# Nanobody variants against the O-GlcNAcase BT_4395

Target, the GH84 domain of O-GlcNAcase BT_4395 from Bacteroides thetaiotaomicron: RYRGVVEGFYGTPWSHQARLSQLKFYGKNKMNTYIYGPKDDPYHSAPNWRLPYPDKEAAQLQELVAVANENEVDFVWAIHPGQDIKWNKEDRDLLLAKFEKMYQLGVRSFAVFFDDISGEGTNPQKQAELLNYIDEKFAQVKPDINQLVMCPTEYNKSWSNPNGNYLTTLGDKLNPSIQIMWTGDRVISDITRDGISWINERIKRPAYIWWNFPVSDYVRDHLLLGPVYGNDTTIAKEMSGFVTNPMEHAESSKIAIYSVASYAWNPA

Starting binder, a nanobody (VHH): QLQLVESGGGLVQAGGSLRLSCTASGSTVKMGWFRQGPGKEREFVAVIIIIIDITYYVDSVKGRFTISRDNAKNTLYLQMNSLKSEDTAVYYCAAKRRFFSPEVYWGKGTRVTVSS

In silico complex, binder last:
Amino acid sequence: RYRGVVEGFYGTPWSHQARLSQLKFYGKNKMNTYIYGPKDDPYHSAPNWRLPYPDKEAAQLQELVAVANENEVDFVWAIHPGQDIKWNKEDRDLLLAKFEKMYQLGVRSFAVFFDDISGEGTNPQKQAELLNYIDEKFAQVKPDINQLVMCPTEYNKSWSNPNGNYLTTLGDKLNPSIQIMWTGDRVISDITRDGISWINERIKRPAYIWWNFPVSDYVRDHLLLGPVYGNDTTIAKEMSGFVTNPMEHAESSKIAIYSVASYAWNPA
Amino acid sequence: QLQLVESGGGLVQAGGSLRLSCTASGSTVKMGWFRQGPGKEREFVAVIIIIIDITYYVDSVKGRFTISRDNAKNTLYLQMNSLKSEDTAVYYCAAKRRFFSPEVYWGKGTRVTVSS
Repeated sequence: RYRGVVEGFYGTPWSHQARLSQLKFYGKNKMNTYIYGPKDDPYHSAPNWRLPYPDKEAAQLQELVAVANENEVDFVWAIHPGQDIKWNKEDRDLLLAKFEKMYQLGVRSFAVFFDDISGEGTNPQKQAELLNYIDEKFAQVKPDINQLVMCPTEYNKSWSNPNGNYLTTLGDKLNPSIQIMWTGDRVISDITRDGISWINERIKRPAYIWWNFPVSDYVRDHLLLGPVYGNDTTIAKEMSGFVTNPMEHAESSKIAIYSVASYAWNPA
Repeated sequence: QLQLVESGGGLVQAGGSLRLSCTASGSTVKMGWFRQGPGKEREFVAVIIIIIDITYYVDSVKGRFTISRDNAKNTLYLQMNSLKSEDTAVYYCAAKRRFFSPEVYWGKGTRVTVSS
């Protein structure tokens, strides 16, 4: 089961040195996954997701992957193409070319994020076709690739259309090997048994939980984390993974991340 | 230390069939077959993801090759039908023990020669 952290917040991304420190911290605390997806990295999001990283940034990413491997942390690199992706061969091939560049840097796990977008990129059938193509032509043909993960456009219950078919289209069409992320009933939410059952029925697989801290500003001074699962810790068995999206202050985040790991990932 | 032992290779005429086996010394989460033809790089043939029992194949073998496993024996199979001369290669078994590691274990290979 995947357990760890997603750097998926808006605002100033963590520095290279902070990320190195975080990866070593994860290894010491039995975390096995780090998802790189800072919203303000221009080479993660539109339009420059199509472009390779410049040499300096590529070298830093290569070092991060090496340190992650040394600490038994699976480094997942995420792309966020949905705001301007065209559903055509050119963009599909550019996305694959970008993943191949990241593979050359040492990355062995990949994610495609479709959160916080509008327009044609929100189409679940097209999202599934793209992910299945990546799975079949890239992820499964390379024996050392671990994860392929997607973040859906409707990533919590309050934002899902109860009369629509977005989630069930993903559940029916996405290859079963692909993980689907979910934040719960709301963007910031406790994870409950009823909530996990609701999403798992629709996506036809255990959800990969993306848990947002309740308020990032509270961690700086006085935030106390409440129970992630309420009082029912057995619901951890109904999910494929659990990653927490912390705050922009990396060292303060360690306390909050440790608290989540102690409660959410340490079964009695 | 996961050990993988392949068997079942040999000489066969075009149109014929062979069944390769690969026995693993411990549990695995993903197993597959790769092959390396004369003067070529190693290429993907087929894979099975154990937990969800899903298979993938390279296009050139779809409909001719079938990957399967026997959990009781920790053994992976490749049934190769309608063999062609371009299927001539050393076939390697590959396996992963854990989802979170890029580590891949390889067998020593078994040679398949398809004569015309």

The site includes a target helix carrying D135, E136, K137, Q140 and V141, and the loop that follows it, from P143 to N146. Other target loops contribute Y2, N32, R108, P176 and S177. Residues are numbered sequentially along each chain, so the binder's numbers follow no antibody scheme.

All structures here are computed, and every outcome comes from scoring the modelled interface rather than from a measurement. Each candidate is made from, and compared with, the parent sequence, meaning the best design up to that point.

## 1. K30→Y

What happens when the binder's K30 becomes a tyrosine?

Prediction: K30→Y is far inferior by the score, and the parent sequence stays as it is. The lysine forms a hydrogen bond to target Q140. With tyrosine, the binder cannot be placed reliably on the target, so its new contacts are unknown. A rigid ring may be unable to put a donor where the long, flexible lysine does.

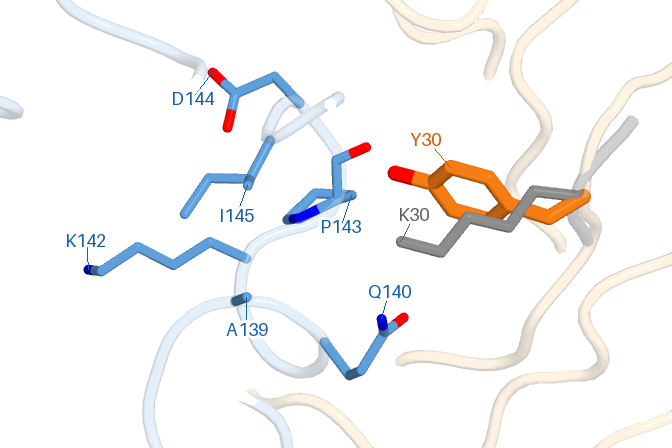
K30→Y laid onto the parent's pose, with the old side chain in gray, the new one in orange and target residues, including Q140, P143 and I145, in blue. Only one of the repeated predictions is pictured each time, with dashes for its possible hydrogen bonds; the text counts only contacts that most of the models share.

## 2. P102→S

How does the binder fare with serine in place of P102?

Prediction: P102→S is superior by the score and becomes part of the parent sequence. The proline rests against target R108, while serine keeps that contact and also meets target D144. A small polar residue plausibly suits these charged neighbours, and removing the proline ring may let the backbone settle closer. No hydrogen bond from the serine is seen.

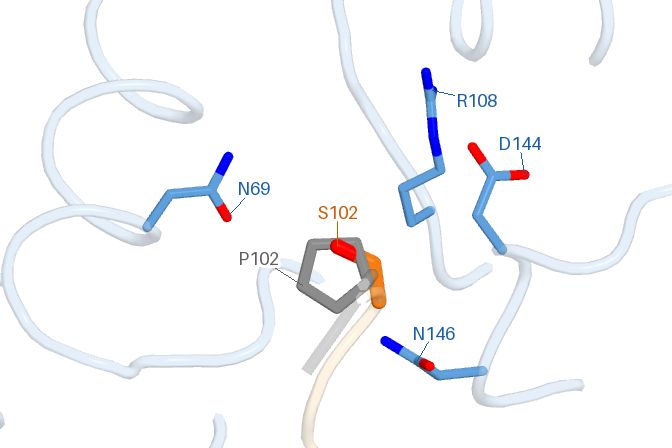
P102→S with target N69, R108, D144 and N146.

## 3. F100→G

What is the effect of changing the binder's F100 to glycine?

Prediction: The F100→G candidate is expected to bind far more weakly and is set aside. In the parent sequence, the phenylalanine lies against target Y2, whereas the glycine variant has no dependable binding position. Glycine removes the ring and makes the backbone more flexible, and either change could unsettle this loop.

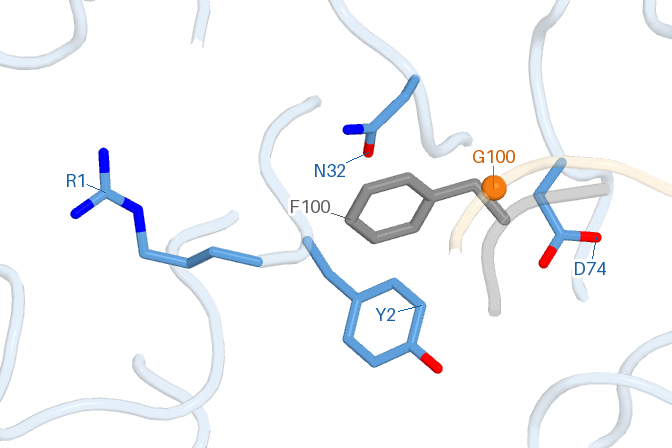
F100→G laid onto the parent's pose, near target R1, Y2, N32 and D74.

## 4. V104→T

Does it matter whether binder position 104 holds valine or threonine?

Prediction: V104→T is inferior by a wide margin, so valine stays. V104 sits against target P143 and D144, and with threonine the model of the complex becomes uncertain. The two side chains have nearly the same shape, but threonine has a hydroxyl in place of a methyl. This suggests that the spot needs a close match to valine, including its nonpolar surface.

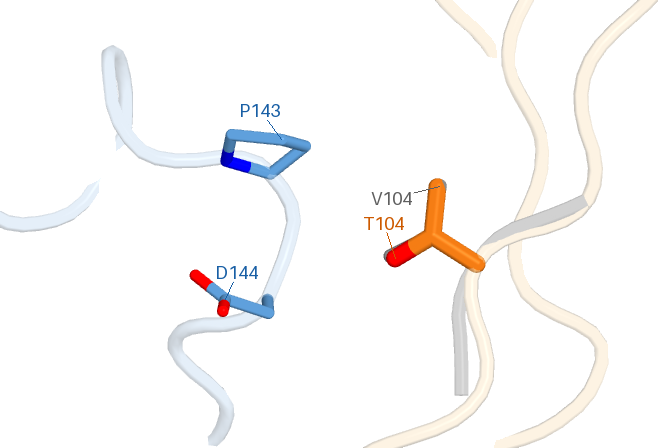
V104→T laid onto the parent's pose, beside target P143 and D144.

## 5. Y56→Q

What follows from replacing the binder's Y56 with glutamine?

Prediction: With Y56→Q, the binder is predicted to bind much more weakly, and the mutation is dropped. The tyrosine hydrogen-bonds to target D135 and S177 while lying along D135, E136 and Q140 of the helix. No trustworthy arrangement emerges for the variant. Glutamine can form hydrogen bonds too, but probably lacks the reach and broad, flat surface needed here.

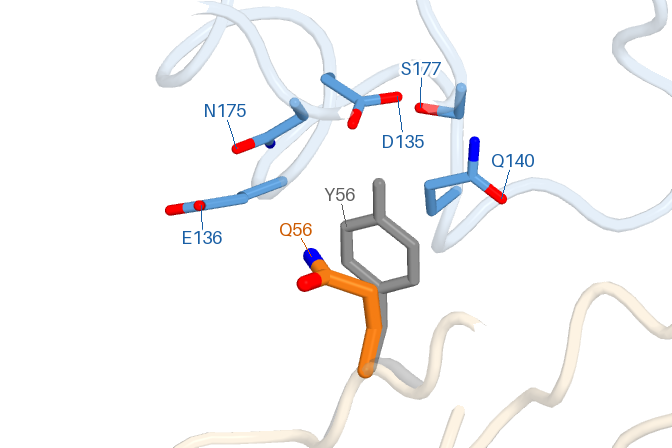
Y56→Q laid onto the parent's pose, with target D135, E136, Q140 and S177.

## 6. F100→S

How does serine compare with the binder's F100?

Prediction: By the score, F100→S is far inferior, and the parent sequence is unchanged. Phenylalanine contacts target Y2, but the serine lies against target N69 and E72, with a backbone hydrogen bond to N69.

The whole binder shifts as well. Its K30 trades the hydrogen bond to target Q140 for one to the backbone of I145, and its I51 comes to rest on target R1 and Y2. Binder F44 loses target V141, and binder I52 loses target P176. The new contacts apparently do not make up for those lost, which suggests that a ring at position 100 helps hold the binder in place.

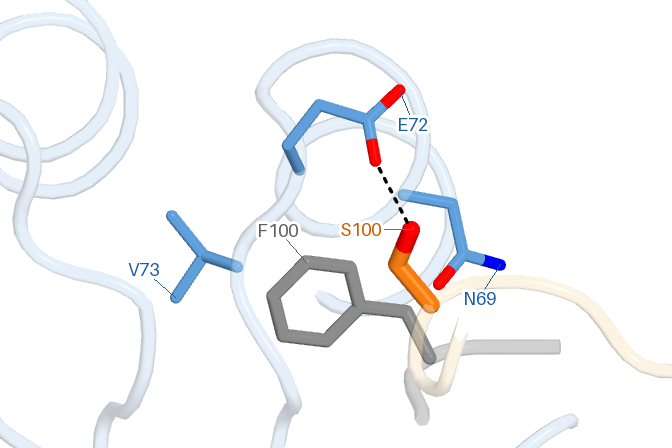
F100→S with the old binder laid onto the new pose, near target N69, E72 and V73.

## 7. V104→I

What happens when the binder's V104 becomes isoleucine?

Prediction: V104→I gives much weaker predicted binding and is not kept. Valine fits against target P143 and D144, but the isoleucine variant cannot be positioned with any certainty. Isoleucine is also nonpolar and only one carbon larger. Taken with the threonine result, this implies that the position is sensitive to both size and polarity.

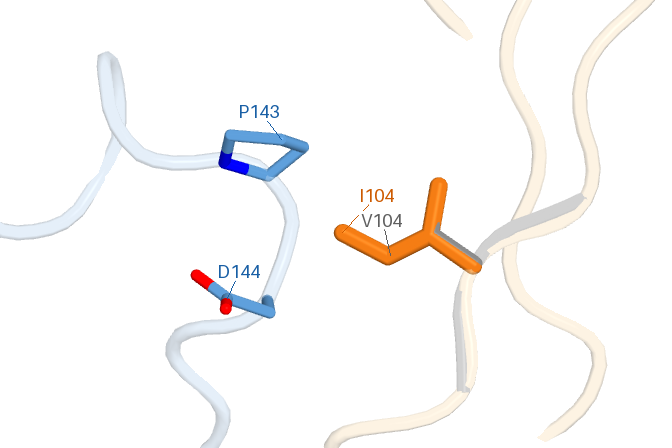
V104→I laid onto the parent's pose, beside target P143 and D144.

## 8. Y56→V

What does valine do in place of the binder's Y56?

Prediction: Y56→V is far inferior by the score, so tyrosine remains. The modelled complex is too uncertain to assign contacts to the valine. It has no hydroxyl for the hydrogen bonds to target D135 and S177, and is probably too short to cover the helix at E136 and Q140 as tyrosine does.

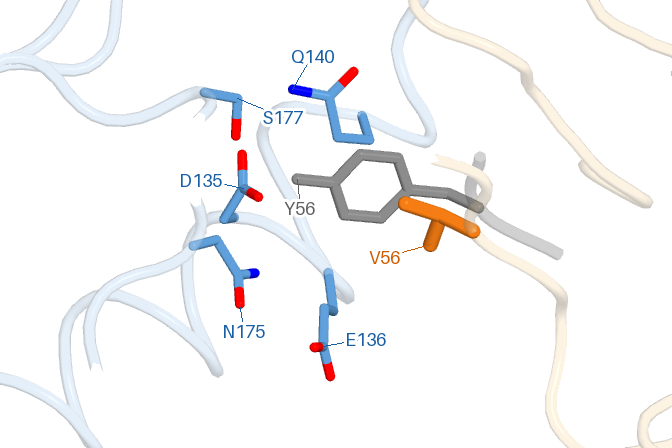
Y56→V with target D135, E136, Q140, N175 and S177.

## 9. K30→N

How does the binder respond when K30 becomes asparagine?

Prediction: The K30→N candidate is predicted to bind far more weakly, and the parent sequence keeps its lysine. K30 donates a hydrogen bond to target Q140, while the variant yields no credible placement. Asparagine is also a donor, but is shorter and uncharged. Since tyrosine fares poorly too, lysine's flexible reach, its positive charge or both may be what counts.

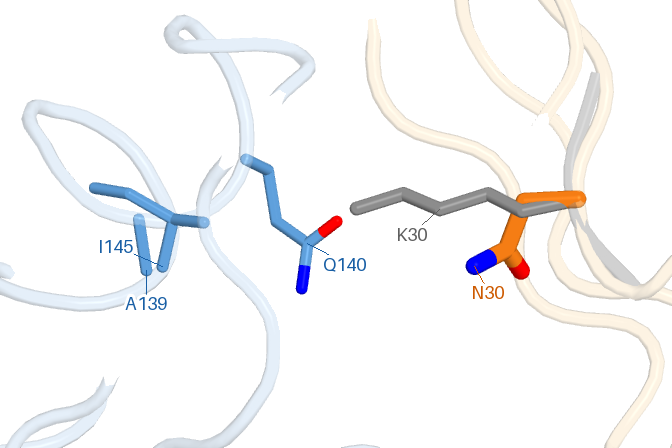
K30→N laid onto the parent's pose, near target A139, Q140 and I145.

## 10. Y56→A

What is the effect of alanine in place of the binder's Y56?

Prediction: Y56→A is greatly inferior by the score and is discarded. How this variant would sit on the target is unresolved. A lone methyl cannot supply tyrosine's hydrogen bonds to target D135 and S177, and offers little surface to the helix. The glutamine, valine and alanine results suggest a need for the ring, its hydroxyl or both, without separating their contributions.

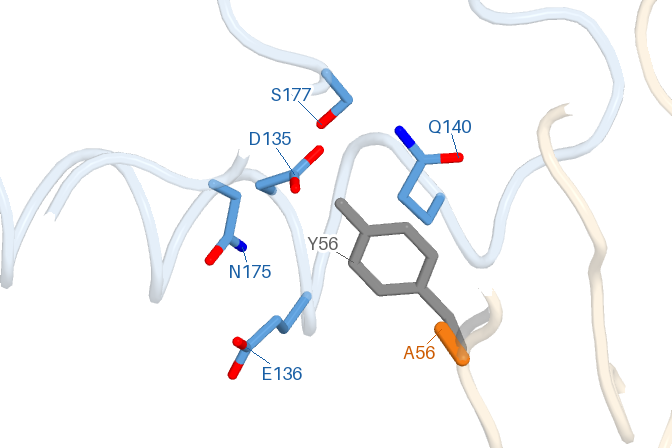
Y56→A laid onto the parent's pose, with target D135, E136, Q140 and S177.

## 11. F99→Y

What comes of changing the binder's F99 to tyrosine?

Prediction: F99→Y is about level with the parent sequence by the score, and F99 is retained. In the parent's model, the phenylalanine only grazes target Y2, D74 and N146, whereas tyrosine rests more fully on Y2. That closer contact brings no clear advantage, and the position seems to accept either ring.

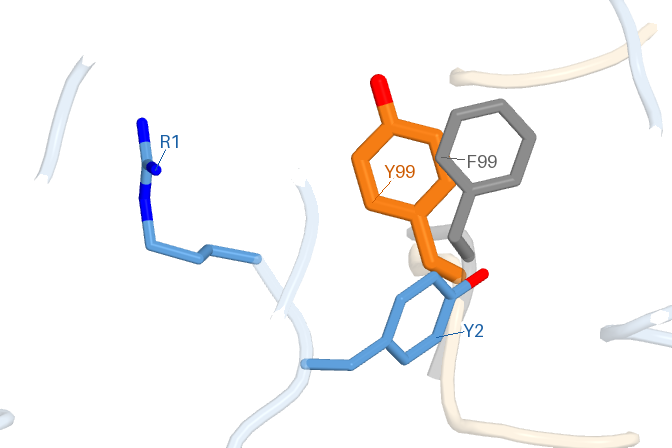
F99→Y with target R1 and Y2.

## 12. I49→V

How does valine compare with the binder's I49?

Prediction: I49→V is inferior by the score, so isoleucine stays. I49 brushes target Q140 and S177, and the shorter valine keeps only the light touch on Q140. The extra carbon may help fill the interface or support neighbouring binder residues, though such faint contacts explain the result only in part.

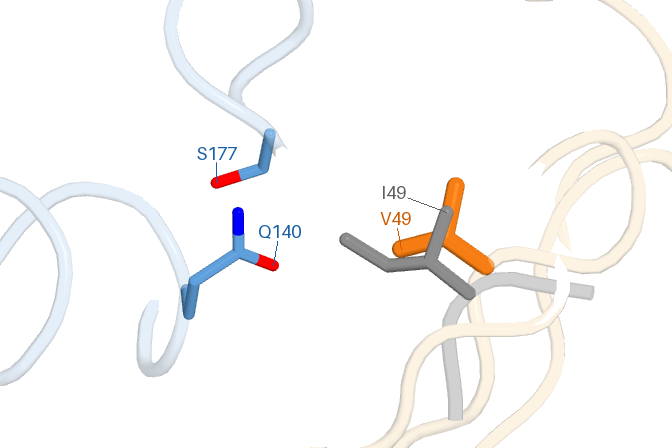
I49→V with target Q140 and S177.

## 13. I54→V

What happens when the binder's I54 becomes valine?

Prediction: The I54→V candidate is predicted to bind more tightly and becomes the parent sequence, carrying P102→S with it. Both isoleucine and valine lie against target P176, so the contacts do not explain the gain. The smaller nonpolar side chain may simply fit the proline ring more comfortably.

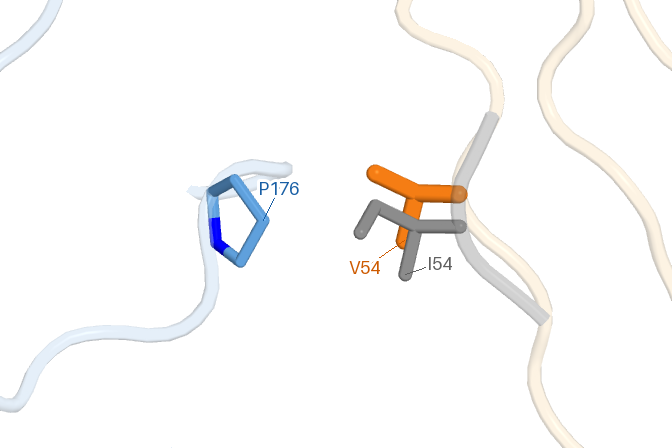
I54→V with target P176.

## 14. F100→H

How does the binder fare with histidine in place of F100?

Prediction: F100→H is superior by the score and joins the parent sequence. Histidine contacts target Y2 and N32, just as phenylalanine does in the preceding parent. Unlike glycine and serine, it preserves a flat aromatic ring. Its greater polarity may suit the tyrosine and asparagine beside it, but the unchanged contacts leave the reason open.

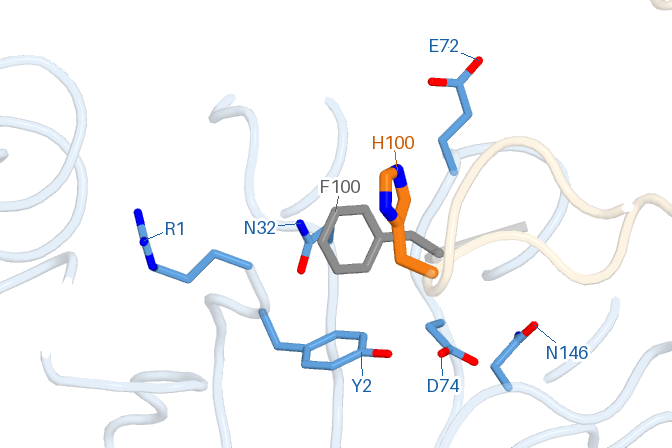
F100→H with target R1, Y2, N32, E72, D74 and N146.

## Which design ranks highest?

The best design carries I54→V + F100→H + P102→S. It is far superior to the starting binder by the score, and its interface is modelled with confidence.

Its sequence: QLQLVESGGGLVQAGGSLRLSCTASGSTVKMGWFRQGPGKEREFVAVIIIIIDVTYYVDSVKGRFTISRDNAKNTLYLQMNSLKSEDTAVYYCAAKRRFHSSEVYWGKGTRVTVSS

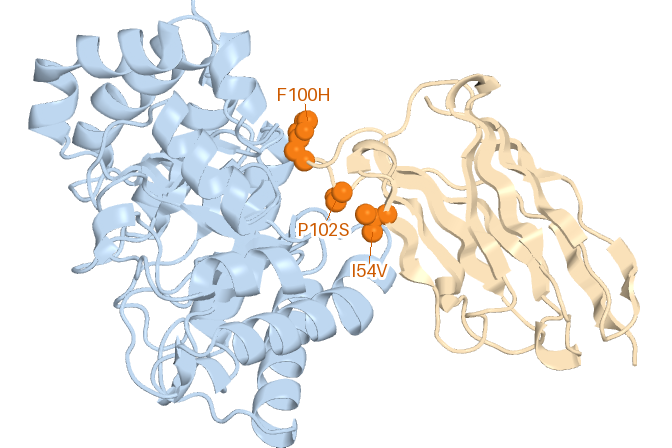
The whole final complex, with the target in pale blue, the binder in pale orange and the changed side chains V54, H100 and S102 as orange spheres.

## What does this target want from a binder?

The predictions favor keeping lysine at binder position 30, to reach target Q140, and tyrosine at 56, to lie along the helix and hydrogen-bond to target D135 and S177. They also favor valine at 104, against target P143 and D144, and an aromatic ring at 100, against target Y2 and N32, with histidine ahead of phenylalanine.

Elsewhere in the binder, the preferred residues are serine over proline at 102, beside target R108, valine over isoleucine at 54, on target P176, and isoleucine over valine at 49. Position 99 takes phenylalanine or tyrosine about equally well.

Other contacts appear in both the starting and final models, although no candidate tests them. Binder F34 and W106 rest on target P143, and binder F44 on target V141. Binder D59 forms a salt bridge with target K137, and binder K96 a hydrogen bond to target N146.

The predictions weigh most heavily against tyrosine or asparagine at binder position 30, smaller nonaromatic residues at 56 or 100, and even such close relatives of valine as threonine and isoleucine at 104.